The starting design is a 92-residue helical minibinder that lays its first helix across strands and loops of the hydrogenase maturation nickel metallochaperone HypA from Actinomycetes.

Target sequence, possibly a single domain: MTTPLDGNVLAGALANLLVPDPTNLQARCTNCGQVAPIAEAVVYPDAPGLVARCRTCDHVLAAIVDDKDKTYLSLSGLSAIALPK

Starting binder: SSPEEIVQRRLRALKSRIENFMVKNELLIQMRDDGDKKERIKKRKIKRVLRKAERLLRALNEAEYVTKEELERAIEIFEELKEEEMEVLRMN

Predicted complex (target, then binder):
């Protein structure tokens, strides 16, 4: 039985999100299963932040919320994101 | 589009915007640091706003028919909730 690792081992893979335009990355809607560039989501710019919804089924995919000292990113409606190598 | 179709499209849009508002405020509640008492007071006030938004959305979802007048009243209530949220977020 192998010992589980700490989450810091994900650093390299997660760094692949840091591309010039992350909205060109493909993502899967957890509700309807559509795989499409994040850029195709319908974005609501209501303060304080942004909510992205699936263009096909209108399911909430992601939210960006500004707080005093931090910005929070929720990806609750994306079941997968395709990262570049 | 008929007047009834226009009201129903506006109602769907309003529900979506209330849902977006709820998603954002839930995230604030979940992620906000509980550190000092001022931050805990803000969190409690945001929870109150969220509950009001939940009740509004539930009322709209449970109604079998929403008139134009009811829609306009719901829009006013939602605008008041957005103002209440802004005041809470500005608190020091």
């Amino acid at each position: 039985m192998t010992t589980p690792l700490d989450g810091n081992v994900l650093a390299g893979a997660l760094a692949n999100l840091l591309v010039p335009d992350p909205t060109n990355l493909q993502a899967r809607c957890t509700n309807c299963g559509q795989v499409a560039p994040i850029a195709e989501a319908v974005v609501y710019p209501d303060a304080p932040g942004l909510v992205a919804r699936c263009r096909t089924c209108d399911h909430v995919l992601a939210a960006i919320v500004d707080d005093k000292d931090k910005t929070y990113l929720s990806l609750s409606g994306l079941s997968a994101i395709a990262l570049p190598k | 589009s008929s007047p009834e179709e226009i009201v129903q499209r506006r109602l769907r849009a309003l529900k979506s915007r209330i849902e977006n508002f709820m998603v954002k405020n839930e995230l604030l509640i979940q992620m906000r640091d509980d550190g000092d008492k001022k931050e805990r007071i803000k969190k409690r006030k945001i929870k109150r706003v969220l509950r009001k938004a939940e009740r509004l959305l539930r009322a709209l979802n449970e109604a079998e028919y929403v008139t134009k007048e009811e829609l306009e009243r719901a829009i006013e209530i939602f605008e008041e909730l957005k103002e209440e949220e802004m005041e809470v977020l500005r608190m020091n």

At one end of the site, binder S16, E19 and N20 make polar contacts with target R53. Further along, binder K24 lies against the target loop around P48, while binder L27, L28 and M31 cover a patch around target V65 and Y72. All structures and binding outcomes here are computed predictions, not measurements. Each candidate is compared with the parent sequence, meaning the best design so far.

## Candidate 1: L28F

Binder L28, in helix 1, rests against target V65, D67 and Y72. With phenylalanine here, predicted affinity is lower, and the mutation is dropped. The ring only grazes target D67, suggesting that it cannot settle where leucine fits.

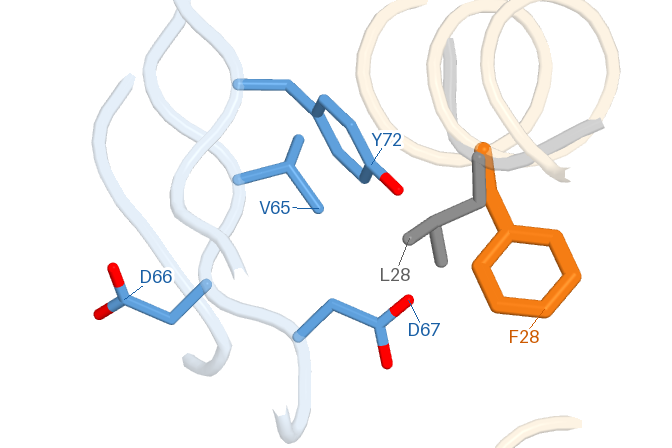
L28F, with the old side chain gray, the new one orange, and target V65, D67 and Y72 blue. Only one of the repeated predictions is pictured each time, with dashes for its possible hydrogen bonds; some don't hold up in repeat predictions, and the text doesn't count them.

## Candidate 2: R17K, N20F and K24D

These mutations replace binder R17, salt-bridged to target D46; N20, touching target Y44, V51 and R53; and K24, hydrogen-bonded to the target backbone at D46 and A47. The calculation strongly disfavors the combination, so the parent sequence stands. No reliable pose emerges. Bulk at position 20 or a new negative charge near target D46 could contribute, but the effects are not separated.

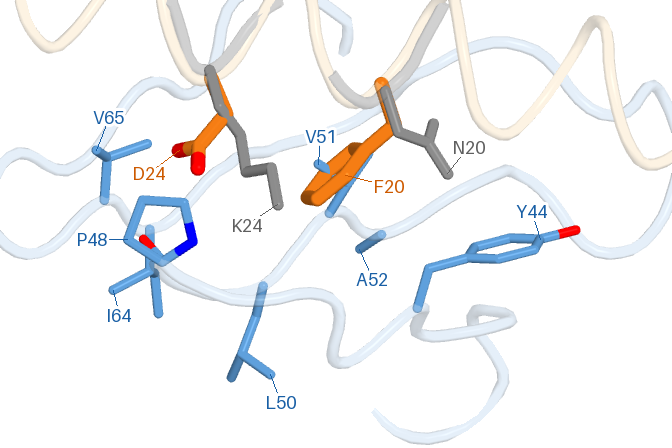
N20F and K24D laid onto the earlier design's pose, with target Y44, P48, V51 and V65.

## Candidate 3: L27Y

Binder L27, in helix 1, sits on target strand residues V65, Y72 and S74. The tyrosine variant is predicted to bind far more weakly and is discarded. Its placement on the target is uncertain, but a large ring with a polar tip may be too much for this largely nonpolar spot.

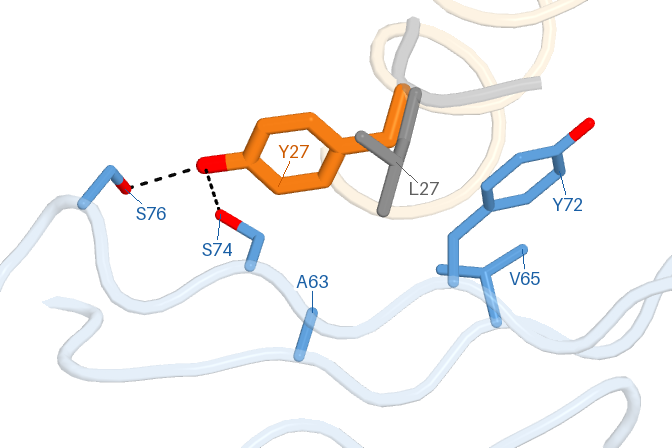
L27Y beside target A63, V65, Y72 and S74.

## Candidate 4: S16K

Binder S16, in helix 1, hydrogen-bonds to target D58 and has a backbone hydrogen bond with target R53. Lysine is predicted to be helpful and enters the parent sequence. It forms a salt bridge with target D58, lies along Y44 and R53, and hydrogen-bonds to Y44. Its reach probably lets it combine packing with charge pairing.

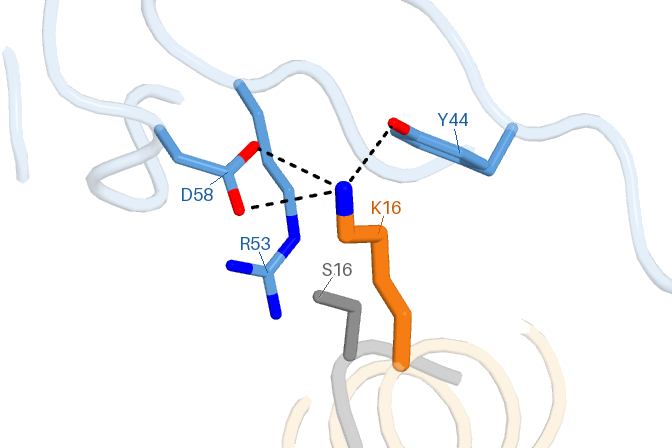
S16K with target Y44, R53 and D58.

## Candidate 5: K24N

Binder K24 bonds to the target backbone at D46 and A47 and touches P48, G49, V51 and V65. Asparagine leaves predicted affinity about level and is not adopted. It loses those hydrogen bonds but still meets target P48, G49 and V65. New packing by binder F21, V23 and L27 may compensate.

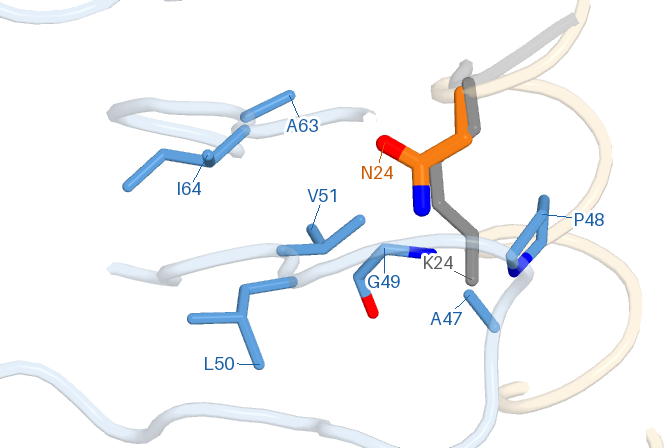
K24N near target A47, P48, G49 and V51.

## Candidate 6: L28S

Serine replaces binder L28, which contacts target V65, D67 and Y72. The mutation is predicted to be harmless, though without a gain it is not kept. Serine merely brushes target V65. Taken with L28F, this suggests that the position tolerates lost packing better than added bulk.

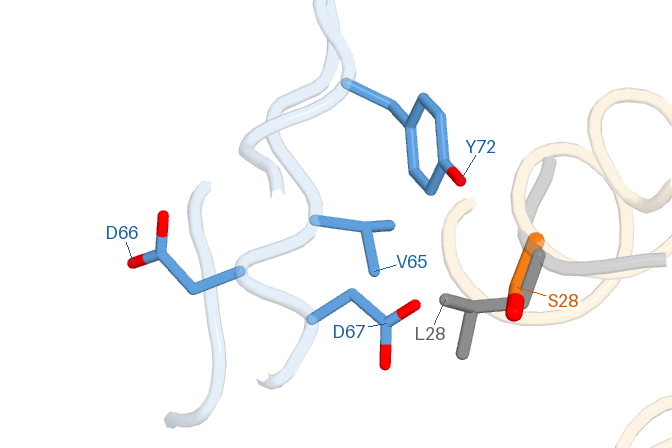
L28S with target V65, D67 and Y72.

## Candidate 7: N20W

Binder N20, in helix 1, nestles against target Y44 and V51 and hydrogen-bonds to R53. Predicted affinity is much lower with tryptophan, so asparagine stays. The ring instead meets target P48, G49, V51 and V65, the pose shifts, and binder V23 leaves target V60. Accommodating so large a group seems to displace the helix.

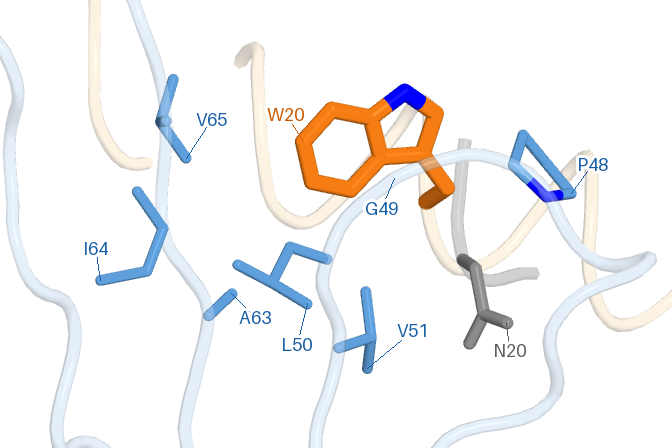
N20W with target P48, G49, V51 and V65.

## Candidate 8: S1D, N20D and R32Y

Binder S1 has no lasting target contact, N20 hydrogen-bonds to target R53, and R32, in the loop after helix 1, pairs with target D67. The triple mutant is predicted to bind more tightly and becomes the parent sequence. Binder D1 remains unengaged, while D20 forms a salt bridge with target R53 and keeps V51 but loses Y44. Binder Y32 hydrogen-bonds to target D67 and leans on Y72. Either the charge pair or the aromatic packing could help, and this candidate isolates neither.

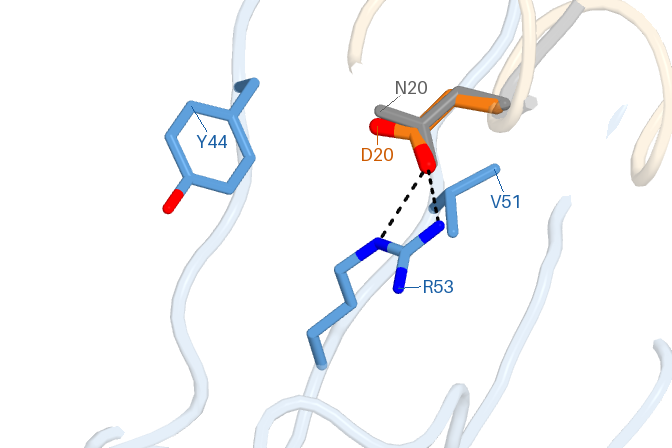
N20D with target Y44, V51 and R53.

## Candidate 9: D20N

Binder D20, touching target V51 and R53, reverts to asparagine. The calculation has no clear preference, and aspartate remains. Asparagine trades the salt bridge for a hydrogen bond and regains target Y44, apparently an even exchange. This hints that the preceding gain owes more to the other mutations.

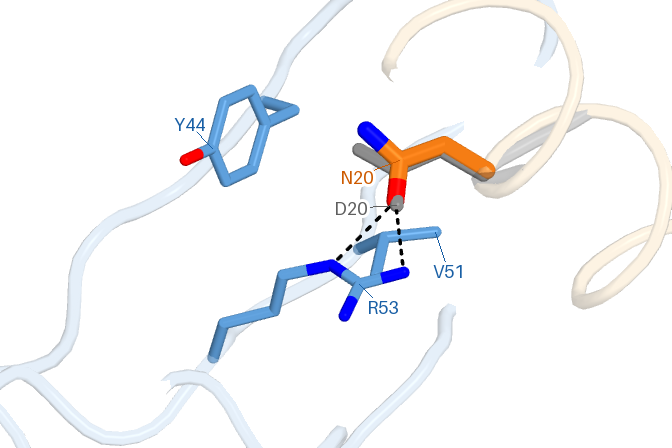
D20N with target Y44, V51 and R53.

## Candidate 10: E85T

Binder E85, in helix 3, only skims target P48. Threonine is favored by the calculation and carried forward. It settles against target P48, as does binder F21. A short, uncharged side chain plausibly suits the nonpolar proline ring better than a carboxylate does.

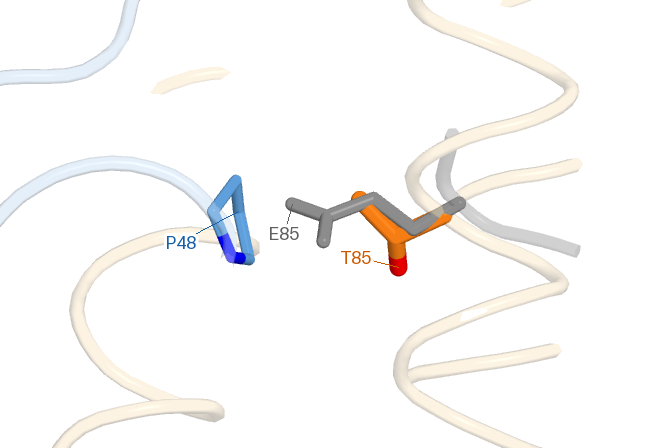
E85T beside target P48.

## Candidate 11: D20F

Phenylalanine replaces binder D20, which touches target V51 and pairs with R53. This is predicted to be harmful, and the parent sequence is retained. The ring reaches target Y44, V51, R53 and V60, but the salt bridge disappears and binder K16 loses its packing on target Y44, R53 and D58. The ring may be crowding its neighbor while depriving R53 of a polar partner.

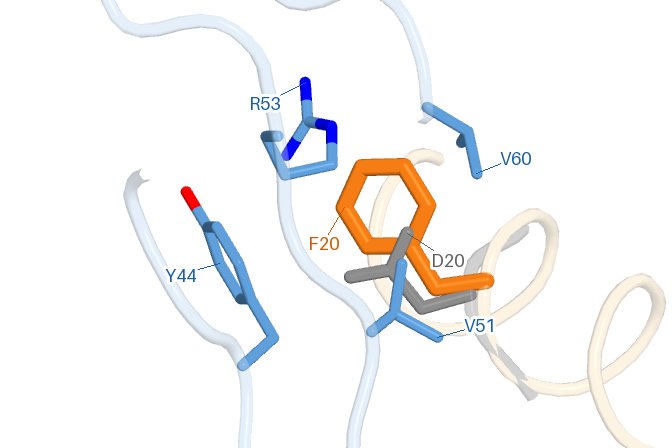
D20F among target Y44, V51, R53 and V60.

## Candidate 12: N92Y

The binder's C-terminal N92 hydrogen-bonds to target K68. Predicted affinity hardly moves with tyrosine, which is not taken up. The link to K68 is now a backbone hydrogen bond, so the side chain probably matters little.

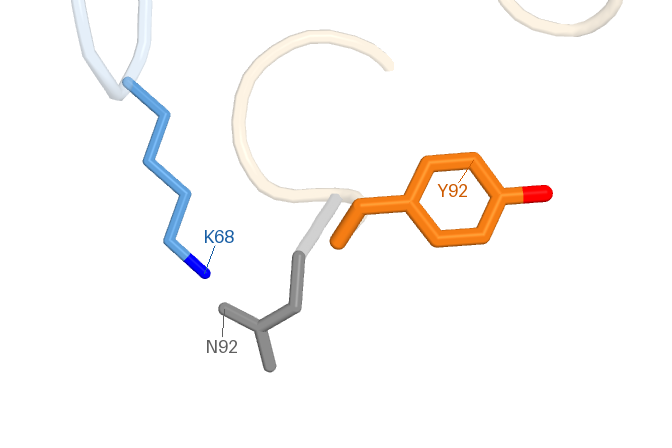
N92Y beside target K68.

## Candidate 13: R17A

Binder R17, in helix 1, lies against target D46 in a salt bridge. Alanine is predicted to be harmless but no better, so arginine stays. Little contact with D46 remains at this position, suggesting that this charge pair is dispensable.

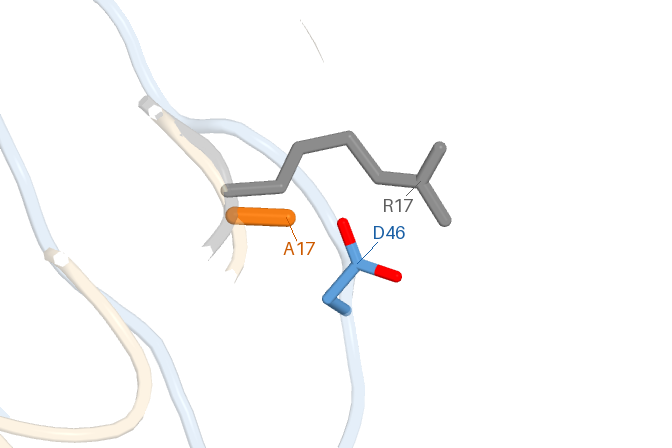
R17A beside target D46.

## Candidate 14: K24A

Binder K24 now bonds to the target backbone at D46 and P48 and touches P48 through V51, plus V65. The alanine variant is predicted to bind about as tightly, leaving the parent sequence in place. Alanine retains only target P48. The contacts do not explain why losing so much costs so little.

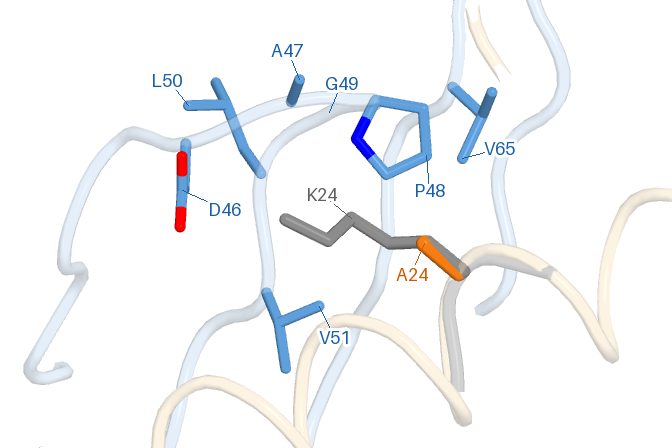
K24A with target D46, P48, G49, L50, V51 and V65.

## Candidate 15: K16Y, Y32H and R90E

Binder K16 contacts target Y44, R53 and D58; Y32 rests on target D67 and Y72; and R90, in helix 3, grazes target K68. Together the mutations are predicted to be neutral, and none is kept. Binder Y16 holds the same partners, with a hydrogen bond replacing the salt bridge to D58. Binder H32 scarcely reaches target D67, and E90 has no stable contact. Gains and losses could be cancelling.

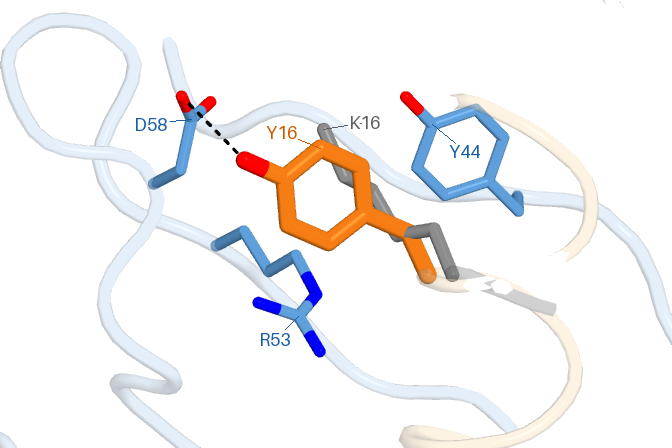
K16Y with target Y44, R53 and D58.

## Candidate 16: D20N

Binder D20, still against target V51 and paired with R53, again becomes asparagine, now with binder T85 present. Predicted affinity is higher, and the mutation is kept. Asparagine touches target Y44 and V51 and hydrogen-bonds to R53, as in candidate 9, so local contacts do not explain the different outcome. A regained backbone hydrogen bond between binder L89 and target K68 may contribute.

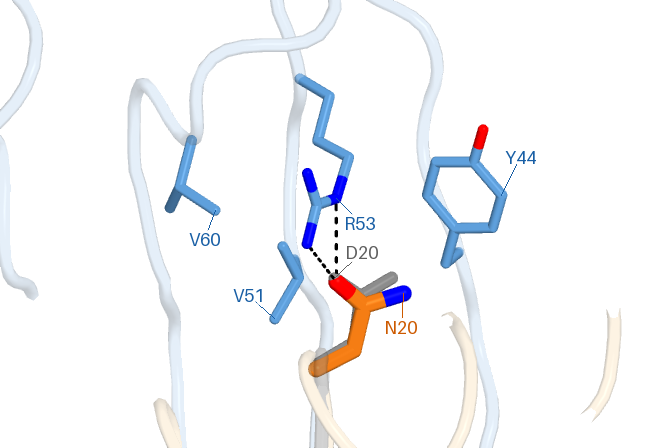
D20N with target Y44, V51, R53 and V60.

## The resulting design and what the target favors

Candidate 16 is the best overall, differing from the start by S1D, S16K, R32Y and E85T. It is predicted to bind far more tightly than the starting design, with a confidently modelled interface.

Final binder: DSPEEIVQRRLRALKKRIENFMVKNELLIQMYDDGDKKERIKKRKIKRVLRKAERLLRALNEAEYVTKEELERAIEIFEELKEETMEVLRMN

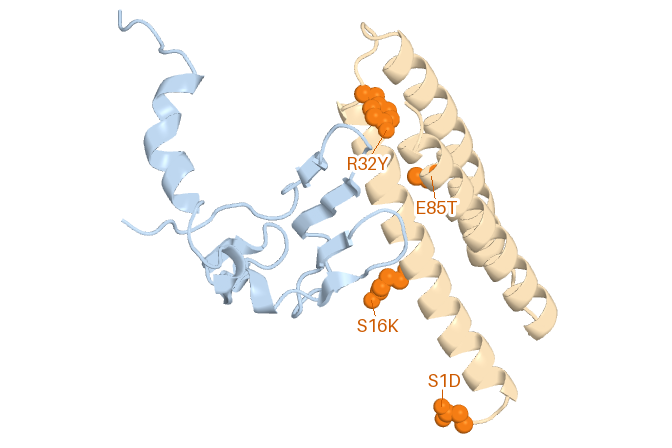
The final complex, with the target pale blue, the binder pale orange, and side chains that differ from the start as orange spheres.

The predictions favor an interface carried by helix 1 and supported by helix 3. At binder position 16, they favor a long side chain that can lie along target Y44 and R53 and offer D58 a polar partner, as lysine does. Position 20 does best with a compact polar residue facing target R53, with asparagine preferred in the final background. Leucine suits position 27, against target Y72 and S74, and the small, uncharged threonine suits position 85, against target P48. Tyrosine at 32 bridges target D67 and Y72, although its benefit is never isolated.

The calculation disfavors phenylalanine or tryptophan at binder position 20, tyrosine at 27 and phenylalanine at 28, so aromatic bulk at these sites is the main thing to avoid. Binder R17, K24 and L28 can each be shortened individually at little predicted cost, which shows that a side chain with many modelled contacts is not necessarily essential.